# Fitting an antibody to the charged strands of CpcT/CpeT

The target is the chromophore lyase CpcT/CpeT from Paulinella chromatophora. At this site, its strands carry lysines and arginines among glutamates and nonpolar residues. A binder has to cover the nonpolar surface while replacing the water around nearby charges, and a side chain that attracts one residue may repel its neighbor.

Target sequence: MSASLSQLVHQLSARFNNQQQAFDNPPLYAHIVVNCRPLVHLLPGSLLIEQSYAMDPLKPYRIRVLRAQTRDEKLIIFSYSLSDEQKYWGSVYEPERMLKIEEKDLQAIEGCNYIVRKKNSNFIGEVEPGCRCLVDRKGVTTYIVSKFELTNKGEMRTLDRGHNPVTHEQLWGSLGGVFEFNRTTDFSKEIPYDWIEEWKK

Starting antibody Fv: VH: QVQLVQSGSELKKPGASVKVSCKASGYTFTSYDMNWVRQAPGQGLEWMGWINPRTGDTTYAQGFTGRFVFSLDTSVSTAYLQISSLKAEDTAVYYCAREWFSGYEDFDYWGQGTLVTVSS VL: DIQLTQSPSFLSASVGDRVTITCRASQGIDYYLAWYQQKPGKAPKLLIYYASTLQSGVPSRFSGSGSGTEFTLTISSLQPEDFATYYCQQYNDWPTFGGGTKVEIK

Structure prediction before any mutation:
Amino acid sequence: MSASLSQLVHQLSARFNNQQQAFDNPPLYAHIVVNCRPLVHLLPGSLLIEQSYAMDPLKPYRIRVLRAQTRDEKLIIFSYSLSDEQKYWGSVYEPERMLKIEEKDLQAIEGCNYIVRKKNSNFIGEVEPGCRCLVDRKGVTTYIVSKFELTNKGEMRTLDRGHNPVTHEQLWGSLGGVFEFNRTTDFSKEIPYDWIEEWKK
Amino acid sequence: QVQLVQSGSELKKPGASVKVSCKASGYTFTSYDMNWVRQAPGQGLEWMGWINPRTGDTTYAQGFTGRFVFSLDTSVSTAYLQISSLKAEDTAVYYCAREWFSGYEDFDYWGQGTLVTVSS
Amino acid sequence: DIQLTQSPSFLSASVGDRVTITCRASQGIDYYLAWYQQKPGKAPKLLIYYASTLQSGVPSRFSGSGSGTEFTLTISSLQPEDFATYYCQQYNDWPTFGGGTKVEIK
């Protein structure tokens, strides 16, 4: 399990871009950049994630802190919001600004953790069940259905949808289906060796 | 909007072959695995395996590793199931079904089914 | 292979009744269980996945619960259009289906 946790954090630690998909399917897929980068001064497995449209990389539509851990022989990615999110927009491009994020700035988001399975050399994560991960978007509260796949070749595939908590109607999310990202920048060399040693224990 | 449209029913004699088609529309064909599921008359559902439309890689469930062949034509977004050396026990409805993601998922869209009847 | 045992195999109920169907797995499958509805002559229709998440377009009278080895599908107020056979399916490993539960409306 510790080898799988290390591999998961290594594969997450990257910039991803769906440029090929967006170019090949212009009305169906927005051009998205996902940056996921180690927060080396925080608890082991901590990552800053910023999701943005490619034309507005410094104005992410979603910023979170993730923390990958093993719990009860399972891989779990814990989700945290940041106090004063806008203060930290674009920090994923500026390591010195990332260092200003402190544990006290993190607020756990109930119902928004990911349960992760390893299948062969790939990881598949899905937000925990119960329809309890609430996100406000376009003035409406929705619960998120969120799923990702990471391959050992640097591919990431995602599905994100928002649903009405009462009717379960999909109110937002991709029209064409799964987003398909390629790894464009590797941040895995930034993972502290101390984290890897801690996971071996 | 997502549709899987299968070829029509078939009546065959033992020893013959059949090829069932499943034409996909309304989504990017190469982004989702295509699964085949069998249902014999009056019986439950039985997963036969899947094909990856991006790579052509296949996985066959136990019991389906011989006479059953999955294939595809990505230029027309179509998956195929070929059954050779048909036996009476192959009489069933055959469904194609799409996964949400690749690899061991639930099936969110199904074809209407193709009845294959094998009778002497 | 992971075996799924559904119970009951058959039930008869009136419009408005609360119906509960169970699915038991031969080993732990966490939350990786789906429920399908199949009407005669039709393809299965996905109702619930990830144990409890309702598929888009499915009426809210359907609900799912459970984890590990024991799961339930509940129809809170049975409607005439709910006459069908219901199947569970696990996808923790390569897919297997339960034997089905046929629901007849009195």
């Amino acid at each position: 399990m510790s080898a799988s946790l290390s591999q998961l954090v290594h594969q997450l630690s990257a910039r991803f871009n769906n440029q090929q998909q967006a170019f090949d399917n212009p009305p169906l897929y927005a051009h998205i950049v996902v940056n996921c980068r180690p927060l080396v001064h925080l608890l082991p497995g901590s990552l800053l994630i910023e999701q943005s449209y490619a034309m507005d990389p410094l104005k992410p539509y979603r910023i979170r802190v993730l923390r990958a851990q093993t719990r009860d022989e399972k891989l779990i990615i814990f989700s945290y919001s940041l106090s004063d999110e806008q203060k930290y927009w674009g920090s994923v491009y500026e390591p010195e600004r990332m260092l200003k994020i402190e544990e006290k700035d993190l607020q756990a988001i109930e119902g928004c953790n990911y349960i992760v399975r390893k299948k062969n050399s790939n990881f598949i994560g899905e937000v925990e069940p119960g329809c309890r991960c609430l996100v406000d978007r376009k003035g409406v509260t929705t619960y998120i259905v969120s799923k990702f796949e990471l391959t050992n070749k640097g591919e990431m595939r995602t599905l994100d949808r928002g649903h009405n908590p009462v009717t379960h109607e999909q109110l937002w999310g991709s029209l064409g289906g799964v987003f398909e990202f390629n790894r464009t920048t590797d941040f895995s060399k930034e993972i502290p060796y101390d984290w890897i040693e801690e996971w071996k224990k | 909007q997502v549709q899987l449209v299968q070829s029509g029913s078939e009546l065959k004699k033992p020893g013959a072959s059949v090829k069932v088609s499943c034409k996909a529309s309304g989504y990017t064909f190469t982004s989702y695995d295509m699964n085949w599921v069998r249902q014999a008359p009056g019986q439950g559902l039985e997963w036969m395996g899947w094909i990856n439309p991006r790579t052509g890689d296949t996985t066959y469930a136990q019991g389906f590793t011989g006479r059953f062949v999955f294939s595809l034509d990505t230029s027309v977004s179509t998956a195929y199931l070929q059954i050779s050396s048909l036996k009476a026990e192959d009489t069933a409805v055959y469904y194609c079904a799409r996964e949400w993601f690749s690899g061991y998922e639930d099936f969110d869209y199904w074809g209407q089914g193709t009845l294959v009847t094998v009778s002497s | 292979d992971i075996q799924l045992t559904q119970s009951p195999s058959f039930l008869s109920a009136s419009v408005g009744d609360r119906v509960t169907i169970t699915c038991r797995a031969s080993q732990g499958i966490d939350y990786y269980l789906a429920w399908y509805q199949q009407k005669p002559g039709k393809a299965p229709k996905l109702l619930i996945y990830y144990a409890s998440t309702l598929q888009s377009g499915v009426p809210s009278r359907f609900s799912g619960s459970g984890s590990g080895t024991e799961f339930t599908l509940t129809i809170s107020s049975l409607q005439p259009e709910d006459f069908a056979t219901y199947y569970c399916q696990q996808y923790n490993d390569w897919p297997t289906f339960g034997g089905g539960t046929k629901v007849e409306i009195k």

All structures and outcomes here are computed rather than measured, so every judgment of binding rests on a predicted interface. Heavy- and light-chain residues carry the prefixes H: and L:, target residues have none, and numbering is sequential along each chain. Each candidate is built on, and compared with, the best design so far, called the reference.

## The heavy-chain loops and the CDR-L2 edge

The first candidate combines H:S31H, H:S102D and H:G103Y. In CDR-H1, H:S31 hydrogen-bonds to R157 and E180. In CDR-H3, H:S102 grazes E149 and R157, and H:G103 has no stable contact. The modelled interface deteriorates sharply. H:H31 keeps a bond to E180 but loses that to R157, and H:Y103 reaches K119, I124 and E149. H:D102 forms a salt bridge with R157 but approaches E149, so repulsion may contribute.

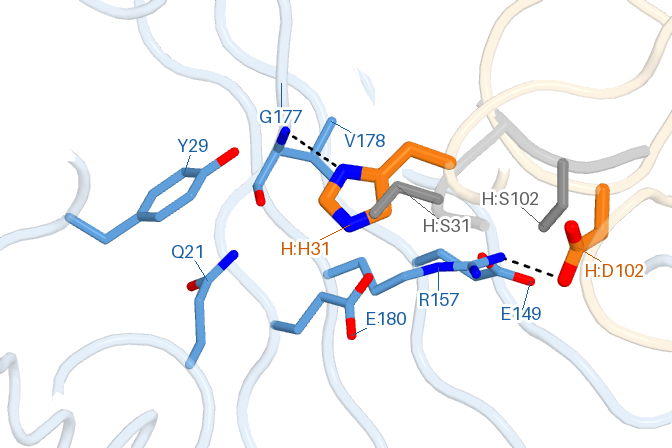
H:S31H and H:S102D near E149, R157 and E180, with old side chains gray, new ones orange and target residues blue. In every panel, a dashed line is a polar contact in that particular model; the text goes by what most predictions agree on, which may be fewer bonds.

Next come L:Y50H and L:D93N. In CDR-L2, L:Y50 lies against E126, E128 and P129 and hydrogen-bonds to the backbones of E126 and V127. L:D93, in CDR-L3, has no regular target partner. The modelled interface deteriorates. Histidine bonds to E126 and touches P129, but appears too short to reach V127. L:N93 stays unengaged.

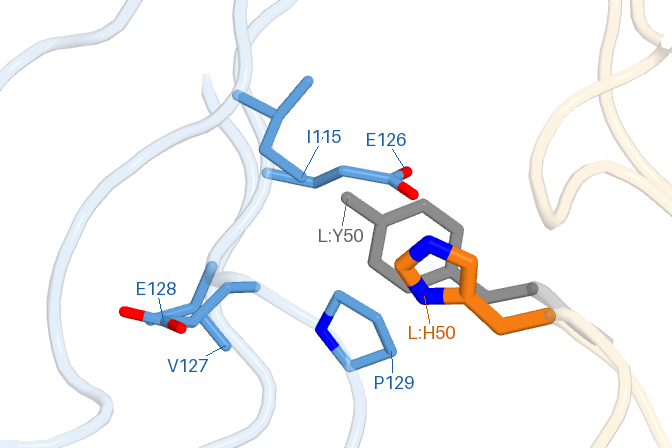
L:Y50H beside E126, V127 and P129.

Another candidate pairs L:D93N with L:T53I, replacing a CDR-L2 threonine that rests on C131. The deterioration in the model is large. Isoleucine contacts V145 instead; losing a small polar side chain may matter, but the contacts hardly explain so steep a drop.

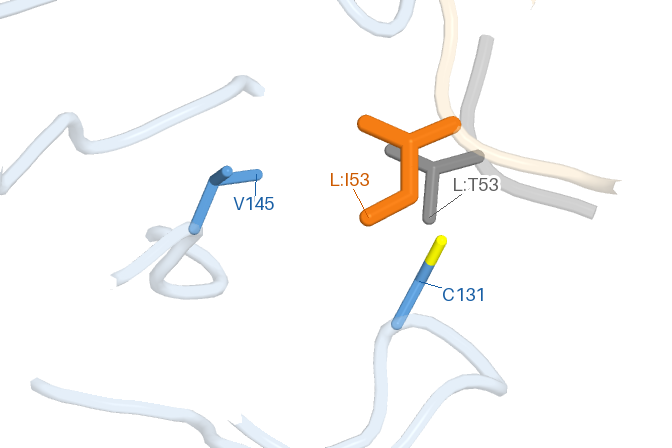
L:T53I with C131 and V145.

H:S102T, again with L:D93N, adds a methyl group to the serine skimming E149 and R157. The modelled interface deteriorates. Threonine only brushes N122, I124 and E149, so its branching may constrain the loop for little return.

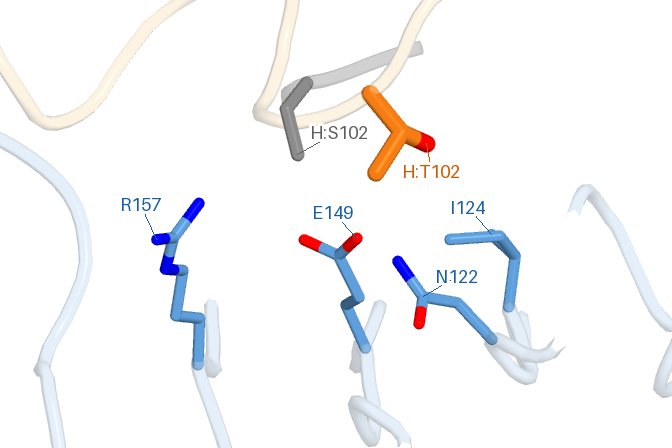
H:S102T near N122, I124 and E149.

L:Y50W, also with L:D93N, enlarges the ring lying along E126 to P129. Here the modelled interface deteriorates. Tryptophan keeps the V127 bond and reaches I115, but gives up E128 and the E126 backbone bond. The larger ring may fit this edge less well.

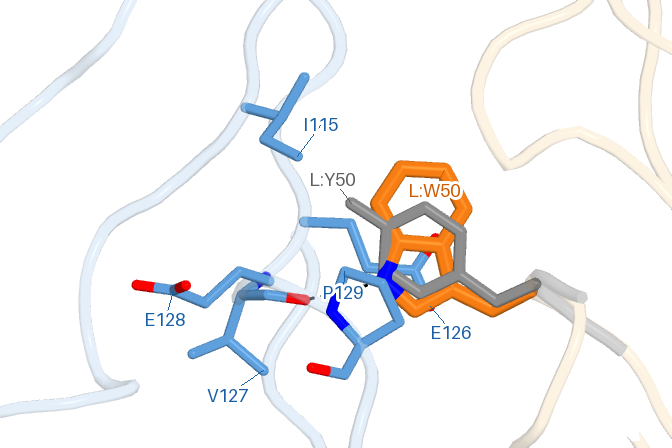
L:Y50W beside I115, E126, V127 and P129.

## CDR-H3 on the central strands, with CDR-L2 alongside

H:E99G and H:F101S now accompany L:D93N. H:E99 has no lasting target contact, whereas H:F101 covers K147, F148, E149 and R157. The modelled interface improves, and all three mutations enter the reference. The new residues touch the target lightly at most, but H:W100 now lies on K147, F148 and E149. The loop has plausibly resettled, though no single mutation can take the credit.

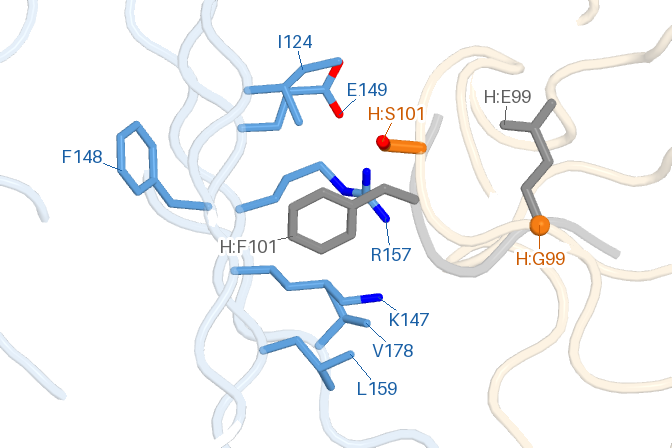
H:F101S and H:E99G near K147, F148, E149 and R157.

L:Y50M and L:S56R replace the tyrosine bonded to V127 and a serine grazing H168, E169 and Q170. The modelled interface deteriorates. Methionine loses the V127 bond, while arginine bonds to Q170 but brings its positive charge close to R161. Either cost could be responsible.

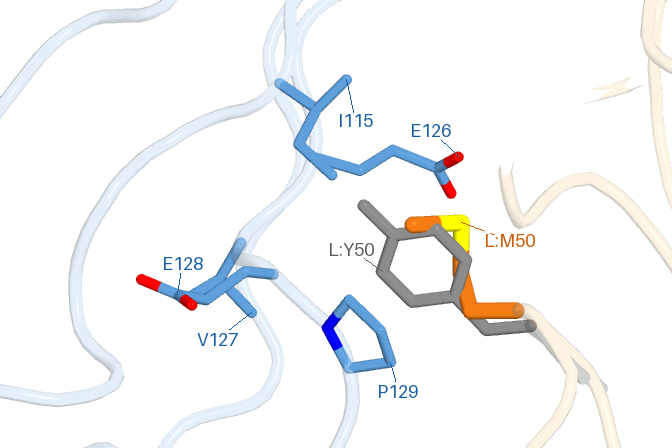
L:Y50M beside E126, V127 and P129.

H:W100F and H:S102A alter the tryptophan covering K147, F148, E149 and L159, and the serine now bonded to E149. The modelled interface is essentially unchanged. Phenylalanine leaves E149 but adds V178 and R157, bonding to the latter through its backbone. Alanine loses contact, so gains and losses may cancel.

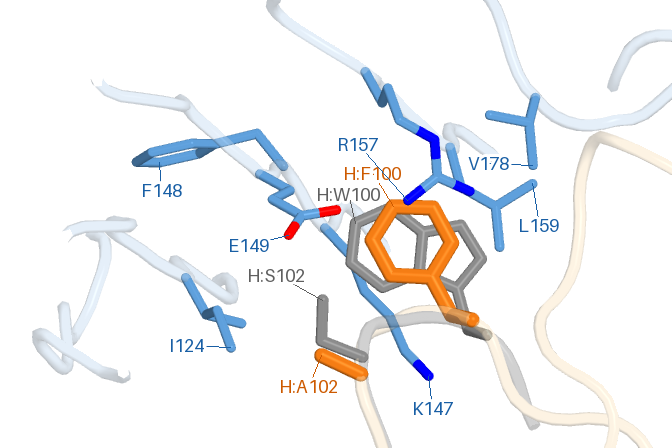
H:W100F and H:S102A near K147, E149, R157 and V178.

H:S101Y alone replaces a serine that skims I124, E149 and R157. The modelled interface holds level, and the reference stays. Tyrosine lies against I124 and E149 and hydrogen-bonds to N122 and the K119 backbone. However, H:W100 loses L159, perhaps offsetting those gains.

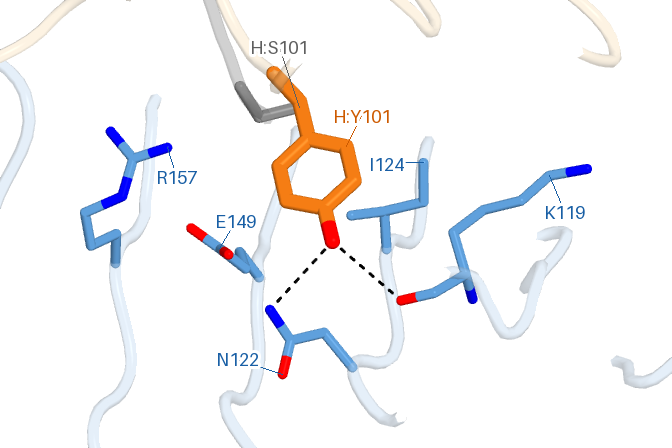
H:S101Y among K119, N122, I124 and E149.

The next candidate joins H:S101Y to H:S102G, removing the serine that bonds to E149. The modelled interface improves, and both are carried forward. Tyrosine makes the same hydrogen bonds as before, while salt bridges form from H:R54 to E149 and from H:D106 to K147. Since tyrosine alone is neutral, glycine makes the difference in this setting, probably by letting the loop bend around the ring.

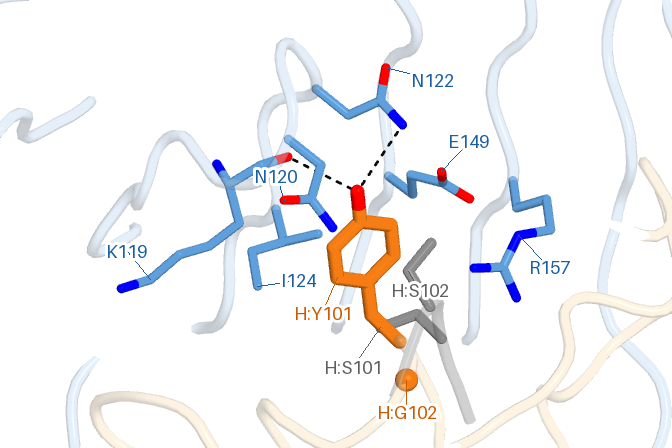
H:S101Y and H:S102G near K119, N122 and E149.

## The surface around E126 and K147

H:W100F, H:E105Y and L:T53R come together. H:W100 spans a patch including F148, R157 and L159; H:E105 pairs with K147 but sits near E126; L:T53 touches C131. The modelled interface deteriorates. Phenylalanine covers less, tyrosine contacts I124, G125 and K147, and arginine forms a salt bridge with E126. Meanwhile H:D106 loses its bridge to K147, L:Y50 its bond to V127, and H:T28 its bond to Y29. These losses may outweigh the new contacts.

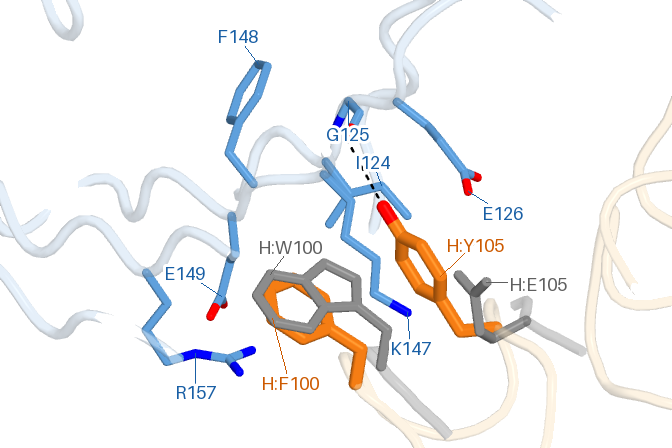
H:W100F and H:E105Y near I124, G125, K147 and R157.

L:Y50K, on its own, replaces the ring that lies on E126, E128 and P129 and bonds to V127. The modelled interface improves slightly, and lysine joins the reference. It keeps the V127 backbone bond, while L:Y31 gains I115 and a hydrogen bond to E126. A slender, positive donor plausibly suits this acidic edge, although it forms no salt bridge.

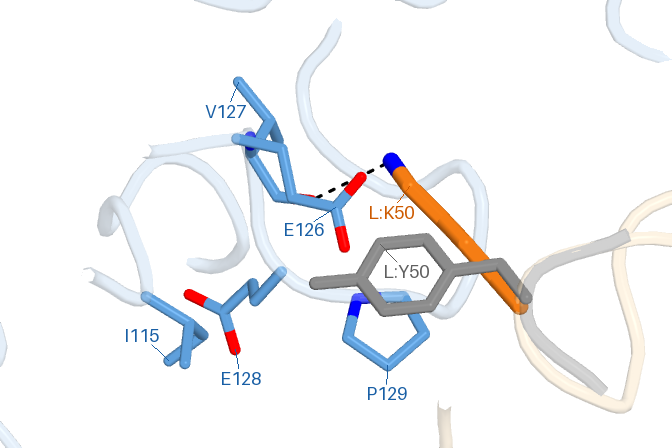
L:Y50K beside E126, V127 and P129.

H:W100F and H:E105Y return with H:D106E, which lengthens the aspartate paired with K147. A slight improvement in the modelled interface makes this the reference. H:F100 keeps its backbone bond to R157. H:Y105 lies on I124, E126 and K147 and bonds to the G125 backbone, while H:E106 holds K147 despite nearby E126. Preserving that bridge may help, but this candidate also differs from the earlier trio in having L:K50 and L:T53.

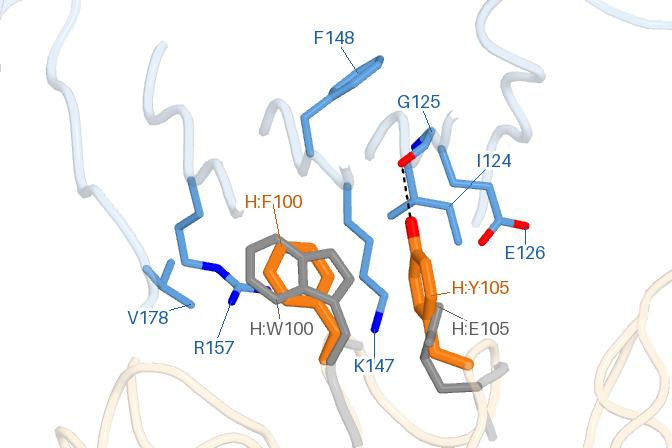
H:W100F and H:E105Y near G125, E126, K147 and V178.

L:Y31W, L:K50Y and L:T53R change the CDR-L1 tyrosine bonded to E126, the lysine bonded to V127 and the threonine on C131. The modelled interface deteriorates slightly. Tryptophan reaches K74 but loses E126, L:Y50 keeps the V127 bond, and arginine pairs with E126. Again, that salt bridge seems insufficient to offset the other changes.

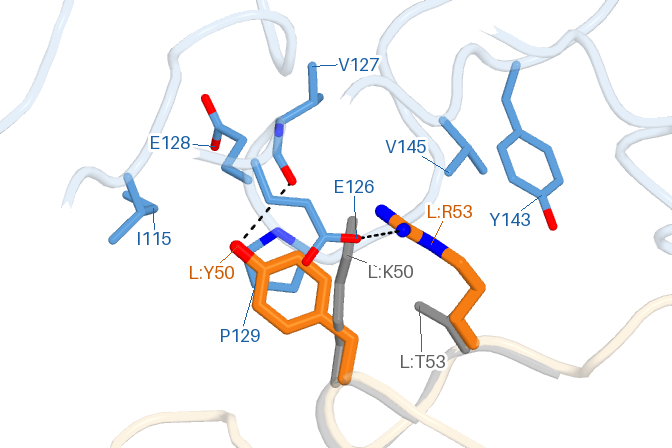
L:K50Y and L:T53R near E126, V127, Y143 and V145.

H:Y105E and L:K50Y restore starting residues alongside L:W94H. H:Y105 covers I124, E126 and K147, L:K50 bonds to V127, and L:W94 has no stable target contact. The modelled interface deteriorates a little. Glutamate bridges to R117 and K147 but sits near E126 and loses the G125 bond, while histidine stays unengaged. Repulsion may contribute, as may the loss of L:Y31's bond to E126.

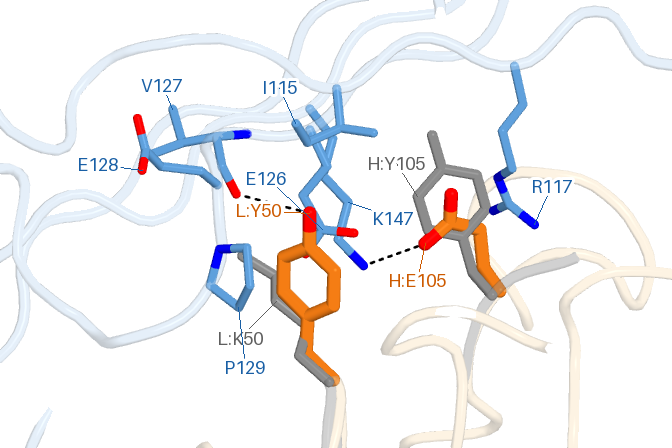
H:Y105E and L:K50Y near R117, E126, V127 and K147.

H:Y109S changes a CDR-H3 residue without a regular target partner, while L:K50Y again replaces the lysine at V127. The modelled interface is about the same, and the reference stands. Serine makes no lasting contact. L:Y50 gains packing as L:Y31 loses I115 and E126, suggesting a nearly even trade.

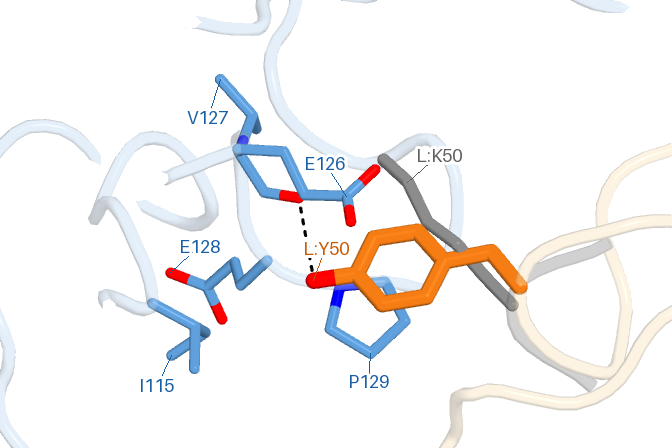
L:K50Y beside I115, E126, V127 and P129.

## The whole interface

The best design carries H:E99G, H:W100F, H:F101Y, H:S102G, H:E105Y, H:D106E, L:Y50K and L:D93N. Its interface is confidently predicted and, in the model, greatly improved over the start.

Final sequence: VH: QVQLVQSGSELKKPGASVKVSCKASGYTFTSYDMNWVRQAPGQGLEWMGWINPRTGDTTYAQGFTGRFVFSLDTSVSTAYLQISSLKAEDTAVYYCARGFYGGYYEFDYWGQGTLVTVSS VL: DIQLTQSPSFLSASVGDRVTITCRASQGIDYYLAWYQQKPGKAPKLLIYKASTLQSGVPSRFSGSGSGTEFTLTISSLQPEDFATYYCQQYNNWPTFGGGTKVEIK

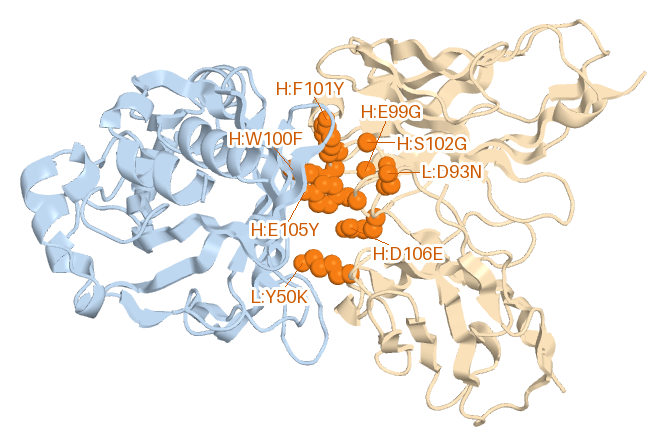
The final complex, with the target pale blue, the binder pale orange and side chains that differ from the start as orange spheres.

The predictions favor an aromatic CDR-H3 across the strands. H:F100 covers F148, R157 and V178, while H:Y101 and H:Y105 combine packing on I124 with hydrogen bonds to the target backbone. Glycine at H:102 suits the neighboring H:Y101, and an acid at H:106 holds K147. Around them, H:S31 bonds to E180, H:R54 pairs with E149, and L:D30 pairs with K74.

On the light chain, the models favor lysine, or nearly equally tyrosine, at L:50 to reach the V127 backbone, with tyrosine at L:31 and threonine at L:53. Substitutions to avoid, though tested only in combinations, include histidine, methionine or tryptophan at L:50, isoleucine or arginine at L:53, and aspartate or threonine at H:102. Any new charge needs checking against all its neighbors, because an added salt bridge here does not reliably improve predicted binding.